Nanobody variants against a DUF4537 domain-containing protein

The target is a DUF4537 domain-containing protein from an Acidobacteriota bacterium.

Target sequence: MPAKAEFKPKAGDRVLAEWGSETFEEATIKSVEGGKAQVVFGDNSENSVKLPEEVMPIPSTAIKVAPGDYVLGQYPFQKAMWIGGRVNSANGATVNIKFSNTDADSDVPADKVVKAPDYMIPAIKKDLNQ

Starting nanobody, numbered sequentially along the chain: QVQLQESGGGLVQPGGSLRLSCAASGSTSGIRYMGWYRQAPGKQREQVATIAAGGVTDYADSVKGRFTISRDNAKNTVYLQMNSLKPEDTAVYYCNAFWKRDRGKAAVSWGQGTQVTVSS

The two are predicted to dock like this:
């Protein structure tokens, strides 16, 4: 496996940026200064997010996941939103994810899934375990 | 909590027009996105058009130039104007709202759907 490229976000980059306690949203970097990035979301709202943990690259390849893993998956019905959930199953092309206790689980393309950041996992667990 | 009520579906000939409405009620100040989705028999539900709270829109390629999403903030209502309708637009059309609860948690509400049939 080749080494992962170092992630150095800069103005103009399309990224995933923290939007909520269990959610990243696709955004454009406006500027980077002092360990923070200013980002513009799809609704033209702006926010300041901490580097490195509150920004990540938009994935281009599938990752390996297993049942029980906590992930962020591209939500099929608002694709700018990458929402925390738990993996039910994976088959190499798709990952079935439980996003909530009240909605049906969803199939997400395997290249639209990332491991959830460690700091988000407690909130995702709490929501899904009640 | 956000509840959604769709209306405006029906039977129309190819080349015709329909206007769908989706009225939101409840905790509407937290709505970030509203959108229209459709599901034809034997197919997966797919995005048609979305509109952000700030007015930014997004469209599926198959409907660009023919469909227009808009909103009336005073009525908390989103519209889908569908022009130049084709048989392949036949589907149940669903409205949704992506909204933020207290504590920054995201939630989705769906309407019950309205049938659009394009047939001669």
């Amino acid at each position: 496996m080749p080494a992962k490229a170092e992630f150095k976000p800069k103005a103009g980059d399309r990224v995933l940026a923290e939007w909520g306690s269990e959610t990243f949203e696709e955004a454009t970097i406006k500027s980077v200064e002092g360990g923070k990035a200013q980002v513009v979301f799809g609704d033209n709202s702006e926010n300041s997010v901490k580097l490195p943990e509150e920004v990540m690259p938009i994935p281009s390849t599938a990752i390996k996941v297993a049942p029980g893993d906590y992930v962020l998956g591209q939500y099929p019905f608002q694709k700018a939103m990458w929402i925390g959930g738990r993996v039910n199953s994976a088959n190499g092309a798709t990952v079935n994810i439980k996003f909530s206790n009240t909605d049906a689980d969803s199939d997400v393309p395997a290249d639209k899934v990332v491991k959830a950041p460690d700091y988000m996992i407690p909130a995702i667990k709490k929501d899904l375990n009640q | 909590q956000v509840q959604l009520q769709e209306s405006g579906g029906g039977l129309v000939q190819p080349g015709g027009s329909l206007r769908l409405s989706c009225a939101a009620s409840g905790s509407t100040s937290g709505i970030r996105y509203m959108g229209w989705y459709r599901q034809a028999p034997g197919k997966q539900r797919e995005q048609v058009a979305t509109i952000a709270a700030g007015g930014v829109t997004d469209y599926a390629d198959s409907v660009k130039g023919r469909f227009t999403i808009s909103r009336d903030n005073a009525k908390n209502t989103v519209y889908l104007q569908m022009n130049s309708l084709k048989p392949e637009d036949t589907a149940v059309y669903y409205c949704n709202a992506f909204w933020k609860r207290d504590r920054g948690k995201a939630a989705v509400s769906w309407g019950q759907g309205t049938q659009v049939t394009v047939s001669s």

All structures and binding changes described here are predictions of a computational model, and none has been observed experimentally.

The first mutant, p.Tyr33Thr, shortens a CDR1 residue that hydrogen-bonds to target Glu25 and rests against target Gln78 and Met81. As a result of the mutation, predicted affinity holds. Thr33 keeps only the Gln78 contact, while binder Arg101 gains a salt bridge to target Asp127. Either the tyrosine's extra contacts are worth little or the new bridge offsets their loss. The starting design remains the parent, the best design so far and the one from which the next mutant is made.

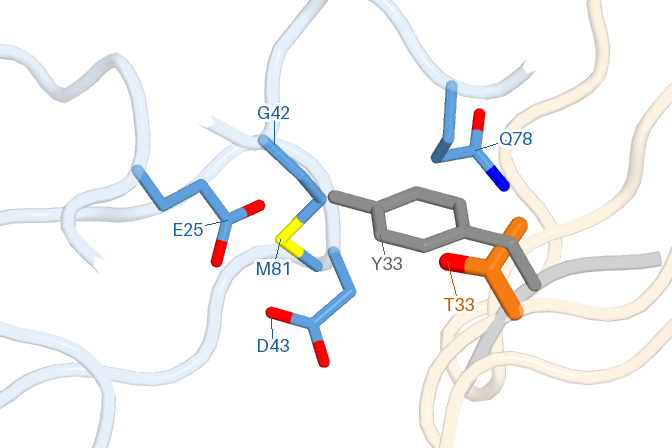
The p.Tyr33Thr site, with the old side chain in gray, the new one in orange, and target Glu25, Gly42, Asp43, Gln78 and Met81 in blue. These views use one predicted model apiece and draw its polar contacts as dashes; the text counts only contacts that most of the models share.

In CDR3, p.Phe98Glu replaces a ring that lies against target Tyr75, Gln78, Met81 and Ile83. If it is introduced, the predicted verdict for binding is severe impairment. The model cannot place this mutant on the target with confidence, so there are no new contacts to read. A charged carboxylate is probably costly to bury in such a largely nonpolar patch. The parent keeps Phe98.

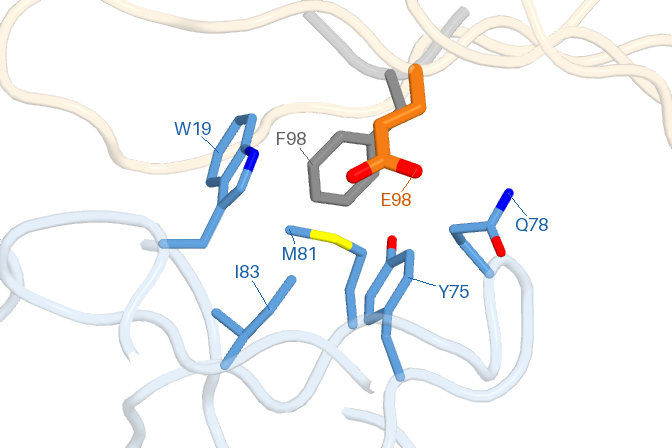
The p.Phe98Glu site with target Trp19, Tyr75, Gln78, Met81 and Ile83.

The mutation p.Gly54Leu adds a side chain in CDR2, where glycine only grazes target Asp43. The mutant's modelled grip on the target is tighter than before. Leu54 reaches target Ser45, and the gain likely comes from covering surface that glycine leaves open. This mutant becomes the parent.

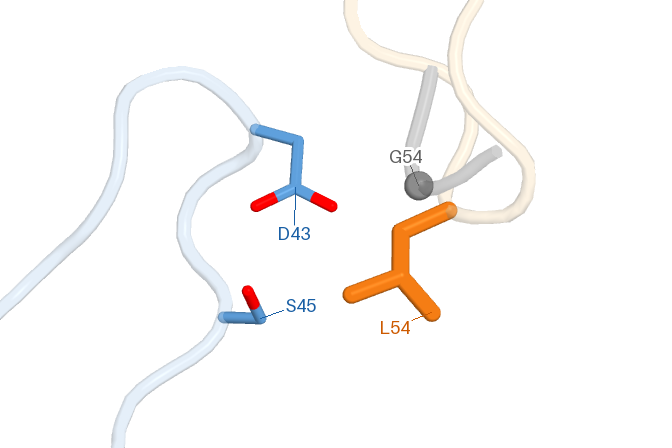
The p.Gly54Leu site with target Asp43 and Ser45.

With p.Arg103Gln, a positive charge is removed from a CDR3 residue that has a backbone hydrogen bond with target Ser21. As a result, computed affinity stays about level. Gln103 makes the same bond, which suggests that the arginine side chain adds little. The mutation is not carried forward.

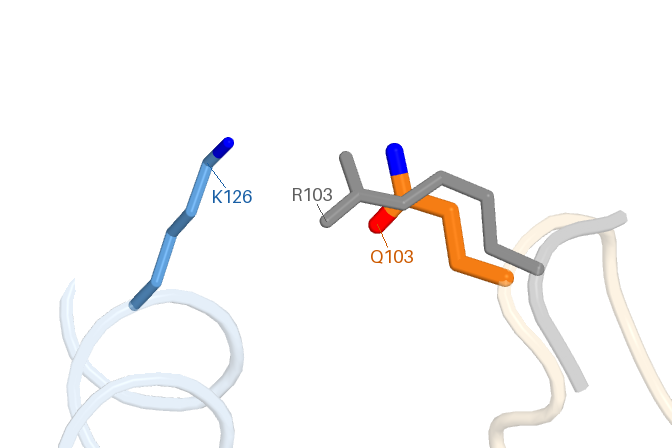
The p.Arg103Gln site with target Lys126.

At the same position, p.Arg103Asp reverses the charge, again starting from arginine and its backbone bond with target Ser21. If aspartate is introduced, binding is predicted to improve. Asp103 has no consistent contact with the target in this model, so contacts do not explain the gain. Longer-range attraction to nearby target Lys126 is one possibility, and would fit the lack of benefit from neutral glutamine. The parent now carries p.Gly54Leu/p.Arg103Asp.

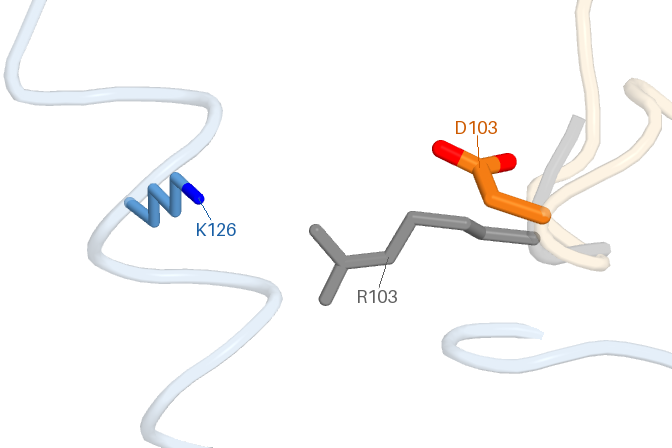
The p.Arg103Asp site with target Lys126.

In CDR1, p.Arg32Gln replaces an arginine that leans on target Trp19 and Asp43, forms salt bridges with target Glu25 and Asp43, and hydrogen-bonds to target Ser45. The mutant's predicted grip is about as tight as the parent's. Gln32 retains only the packing against Trp19. The arginine's polar contacts may bring little net gain, since charged groups must shed water to pair. The parent is unchanged.

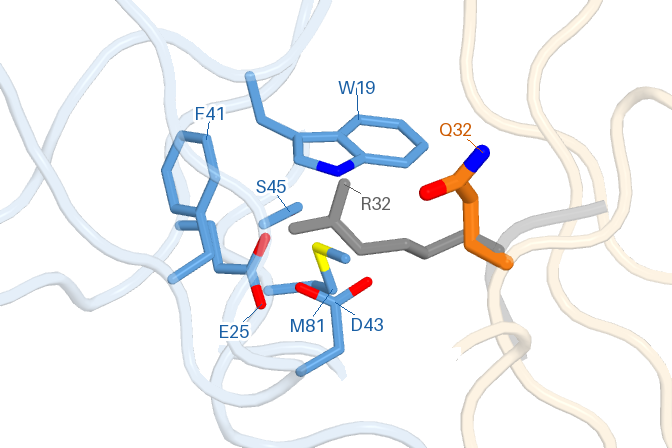
The p.Arg32Gln site with target Trp19, Glu25, Asp43 and Ser45.

The mutation p.Arg32Gly removes that same side chain, which touches target Trp19, Glu25, Asp43 and Ser45. As a result, predicted affinity decreases. Gly32 makes no lasting contact, although binder Gly104 gains a backbone hydrogen bond with target Ser21 and binder Ala106 meets target Trp19. Because glutamine is tolerated, the likely cost is the loss of a side chain against Trp19, perhaps along with a floppier loop. Arg32 stays in the parent.

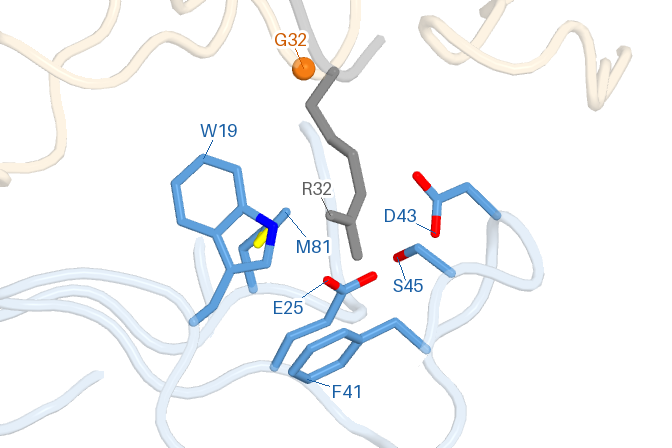
The p.Arg32Gly site with target Trp19, Glu25, Asp43 and Ser45.

In CDR3, p.Lys100Leu changes a lysine that lies along target Trp19 and hydrogen-bonds to its backbone. If leucine is introduced, the computed verdict for binding is impairment. Leu100 still touches Trp19, but its hydrocarbon side chain cannot donate a hydrogen bond, which probably accounts for the loss. The mutation is dropped.

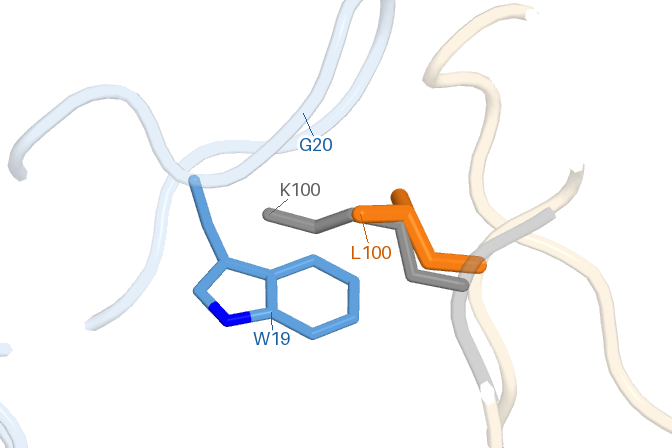
The p.Lys100Leu site with target Trp19 and Gly20.

The mutant p.Lys100Ile puts a beta-branched residue in place of the same lysine against target Trp19. Its expected grip on the target is looser than the parent's. Ile100 also packs against Trp19 without bonding to its backbone, so a different nonpolar shape appears to be no substitute for the amino group. The parent keeps lysine.

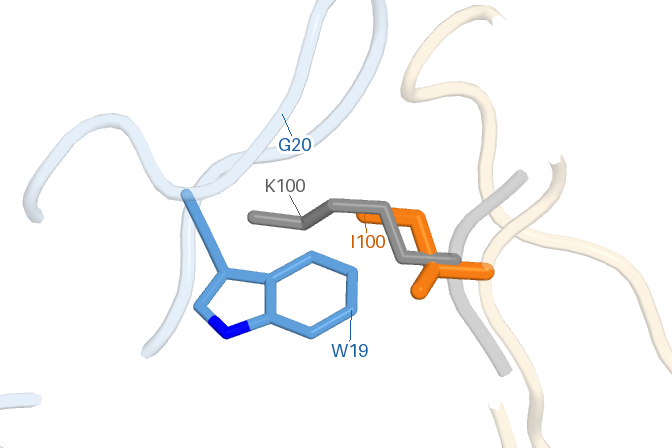
The p.Lys100Ile site with target Trp19 and Gly20.

With p.Lys100His, a polar ring replaces the lysine that bonds to the backbone of target Trp19. As a result, modelled affinity falls. His100 keeps the packing but lacks the bond. Histidine can donate hydrogen bonds, but it is shorter, stiffer and mostly uncharged, so reach or charge probably matters too. This mutant is set aside.

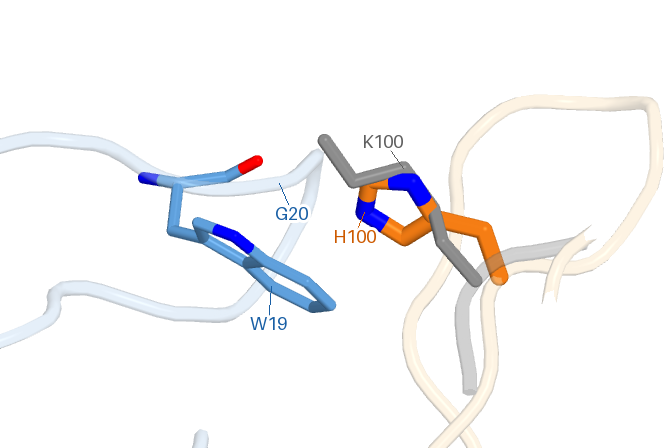
The p.Lys100His site with target Trp19 and Gly20.

The mutation p.Lys100Trp places a large aromatic side chain where lysine both touches and bonds to target Trp19. If it is introduced, binding is predicted to suffer. Trp100 covers target Trp19 and Gly20, but the hydrogen bond is missing and binder Phe98 loses its own contact with Trp19. Added bulk apparently cannot replace the bond and may disturb a neighbor. Lys100 is retained.

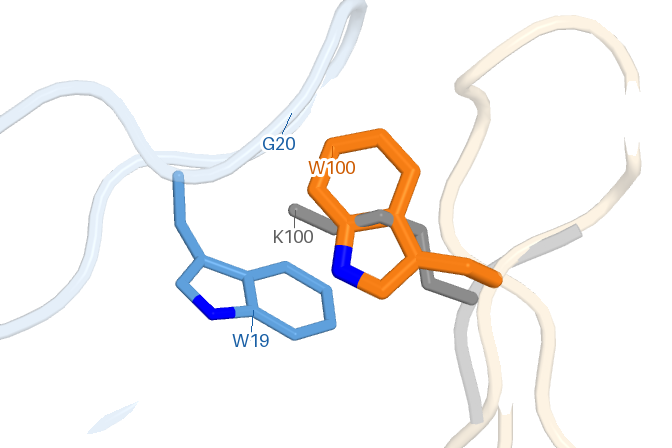
The p.Lys100Trp site with target Trp19 and Gly20.

The mutant p.Arg32Lys/p.Tyr33Thr/p.Ala52Ser changes CDR1 and CDR2 together. In the parent, Arg32 engages target Trp19, Glu25, Asp43 and Ser45, Tyr33 engages target Glu25, Asp43, Gln78 and Met81, and Ala52 sits against target Asp43. The mutant's predicted grip is tighter than before, and it becomes the parent.

Binder Lys32 keeps the salt bridges to target Glu25 and Asp43 and lies against target Trp19 and Met81, without the bond to target Ser45. Binder Thr33 touches target Gln78, binder Ser52 stays against target Asp43, and framework Tyr37 gains a hydrogen bond to target Gln78. The smaller threonine may leave room for lysine to reach Met81. However, p.Tyr33Thr alone is about neutral in the starting design and the other two are not tested singly, so the credit belongs to the combination.

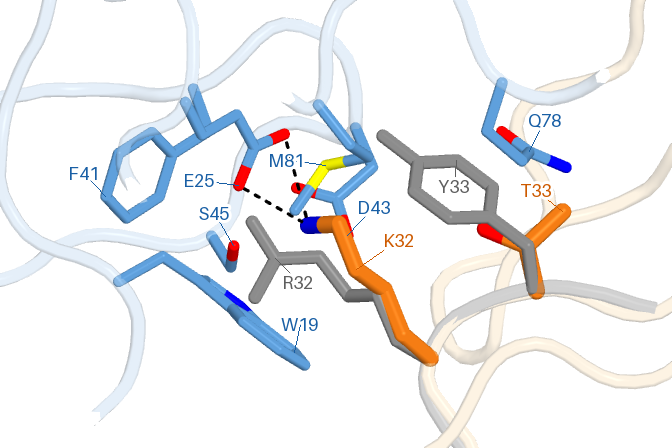
The p.Arg32Lys/p.Tyr33Thr sites with target Trp19, Glu25, Asp43, Gln78 and Met81.

In CDR3, p.Lys105Thr shortens a lysine that touches and forms salt bridges with target Glu22 and Asp127, and has a backbone hydrogen bond with target Ser21. As a result of the mutation, computed affinity increases. Thr105 gives up the salt bridges but keeps the Ser21 bond and the packing against Glu22, while binder Ala106 gains a backbone hydrogen bond with target Glu22. A compact side chain may let the loop settle more closely, outweighing the lost ion pairs. The mutation joins the parent.

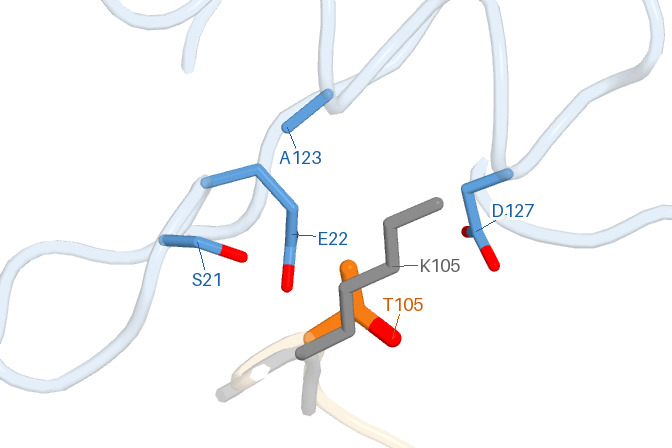
The p.Lys105Thr site with target Ser21, Glu22, Ala123 and Asp127.

The mutant p.Ser52Leu/p.Lys100Phe/p.Asp103Gln alters CDR2 and CDR3. In the current parent, Ser52 touches target Asp43, Lys100 packs against and bonds to target Trp19, and Asp103 has a backbone hydrogen bond with target Ser21. If all three mutations are introduced, the predicted verdict is a large impairment. No reliable bound arrangement emerges, and the blame cannot be assigned to any one change. Plausibly, phenylalanine forfeits the lysine's hydrogen bond, leucine crowds target Asp43, and glutamine gives back the benefit of aspartate. None is carried forward.

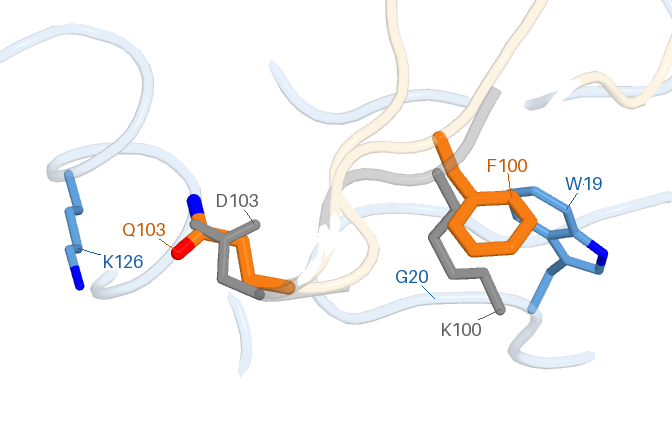
The p.Lys100Phe/p.Asp103Gln sites with target Trp19, Gly20 and Lys126.

The mutation p.Gly104Asn adds a side chain to a CDR3 glycine whose backbone hydrogen-bonds with target Ser21. The mutant's modelled grip is not appreciably tighter or looser than before. Asn104 keeps the backbone-to-backbone bond but loses glycine's additional bonding to Ser21. Binder Thr105 also loses its bond with target Ser21, and binder Ala106 leaves target Ile83. The main-chain pairing may be what matters most here, though the contacts do not show why the losses cost so little. The parent keeps Gly104.

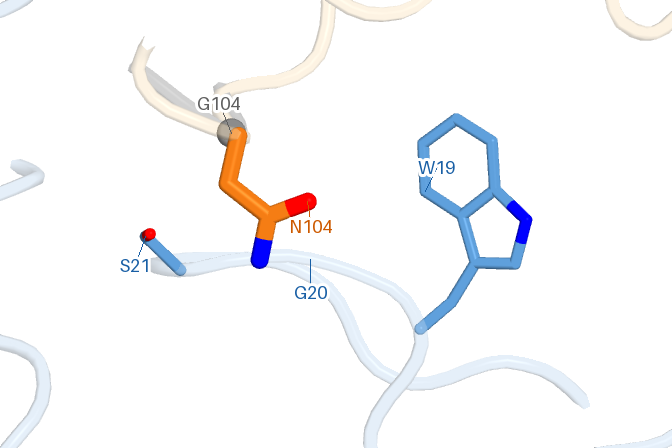
The p.Gly104Asn site with target Trp19, Gly20 and Ser21.

The best design overall is p.Arg32Lys/p.Tyr33Thr/p.Ala52Ser/p.Gly54Leu/p.Arg103Asp/p.Lys105Thr. It is predicted to bind far better than the starting nanobody, and its interface is modelled with confidence.

Final sequence: QVQLQESGGGLVQPGGSLRLSCAASGSTSGIKTMGWYRQAPGKQREQVATISALGVTDYADSVKGRFTISRDNAKNTVYLQMNSLKPEDTAVYYCNAFWKRDDGTAAVSWGQGTQVTVSS

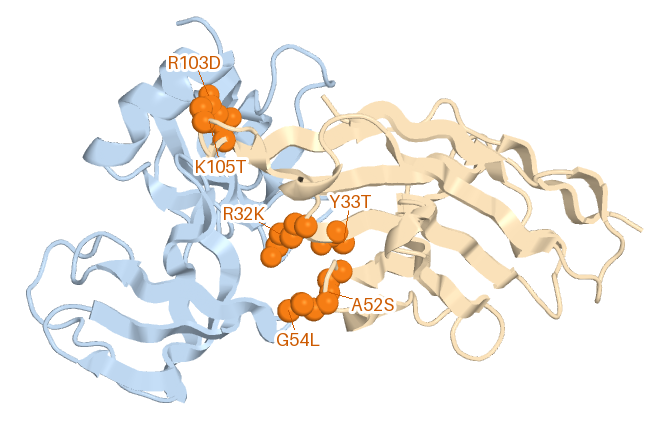
The whole final complex, with the target in pale blue, the binder in pale orange, and side chains that differ from the start as orange spheres.

For this target, the predictions favor a binder anchored by two CDR3 residues. Phe98 supplies a nonpolar ring for the patch formed by target Trp19, Tyr75, Gln78, Met81 and Ile83, and Lys100 supplies a long, flexible donor that reaches the backbone of target Trp19. Binder position 32 appears to need a side chain long enough to meet Trp19, and does best as lysine in combination with Thr33 and Ser52. Leucine is preferred to glycine at binder position 54, beside target Asn44 and Ser45. Further along CDR3, the model favors aspartate at 103 and threonine at 105, in a stretch that holds target Ser21 and Glu22 largely through backbone hydrogen bonds. Framework Tyr37, Arg45 and Trp110 surround target Phe77, though no mutant tests them.

The predictions argue against glutamate at binder position 98, glycine at 32, and nonpolar or ring-bearing replacements for Lys100. They also caution against judging a design by its salt bridges, since those at binder positions 32 and 105 can be lost with no predicted penalty.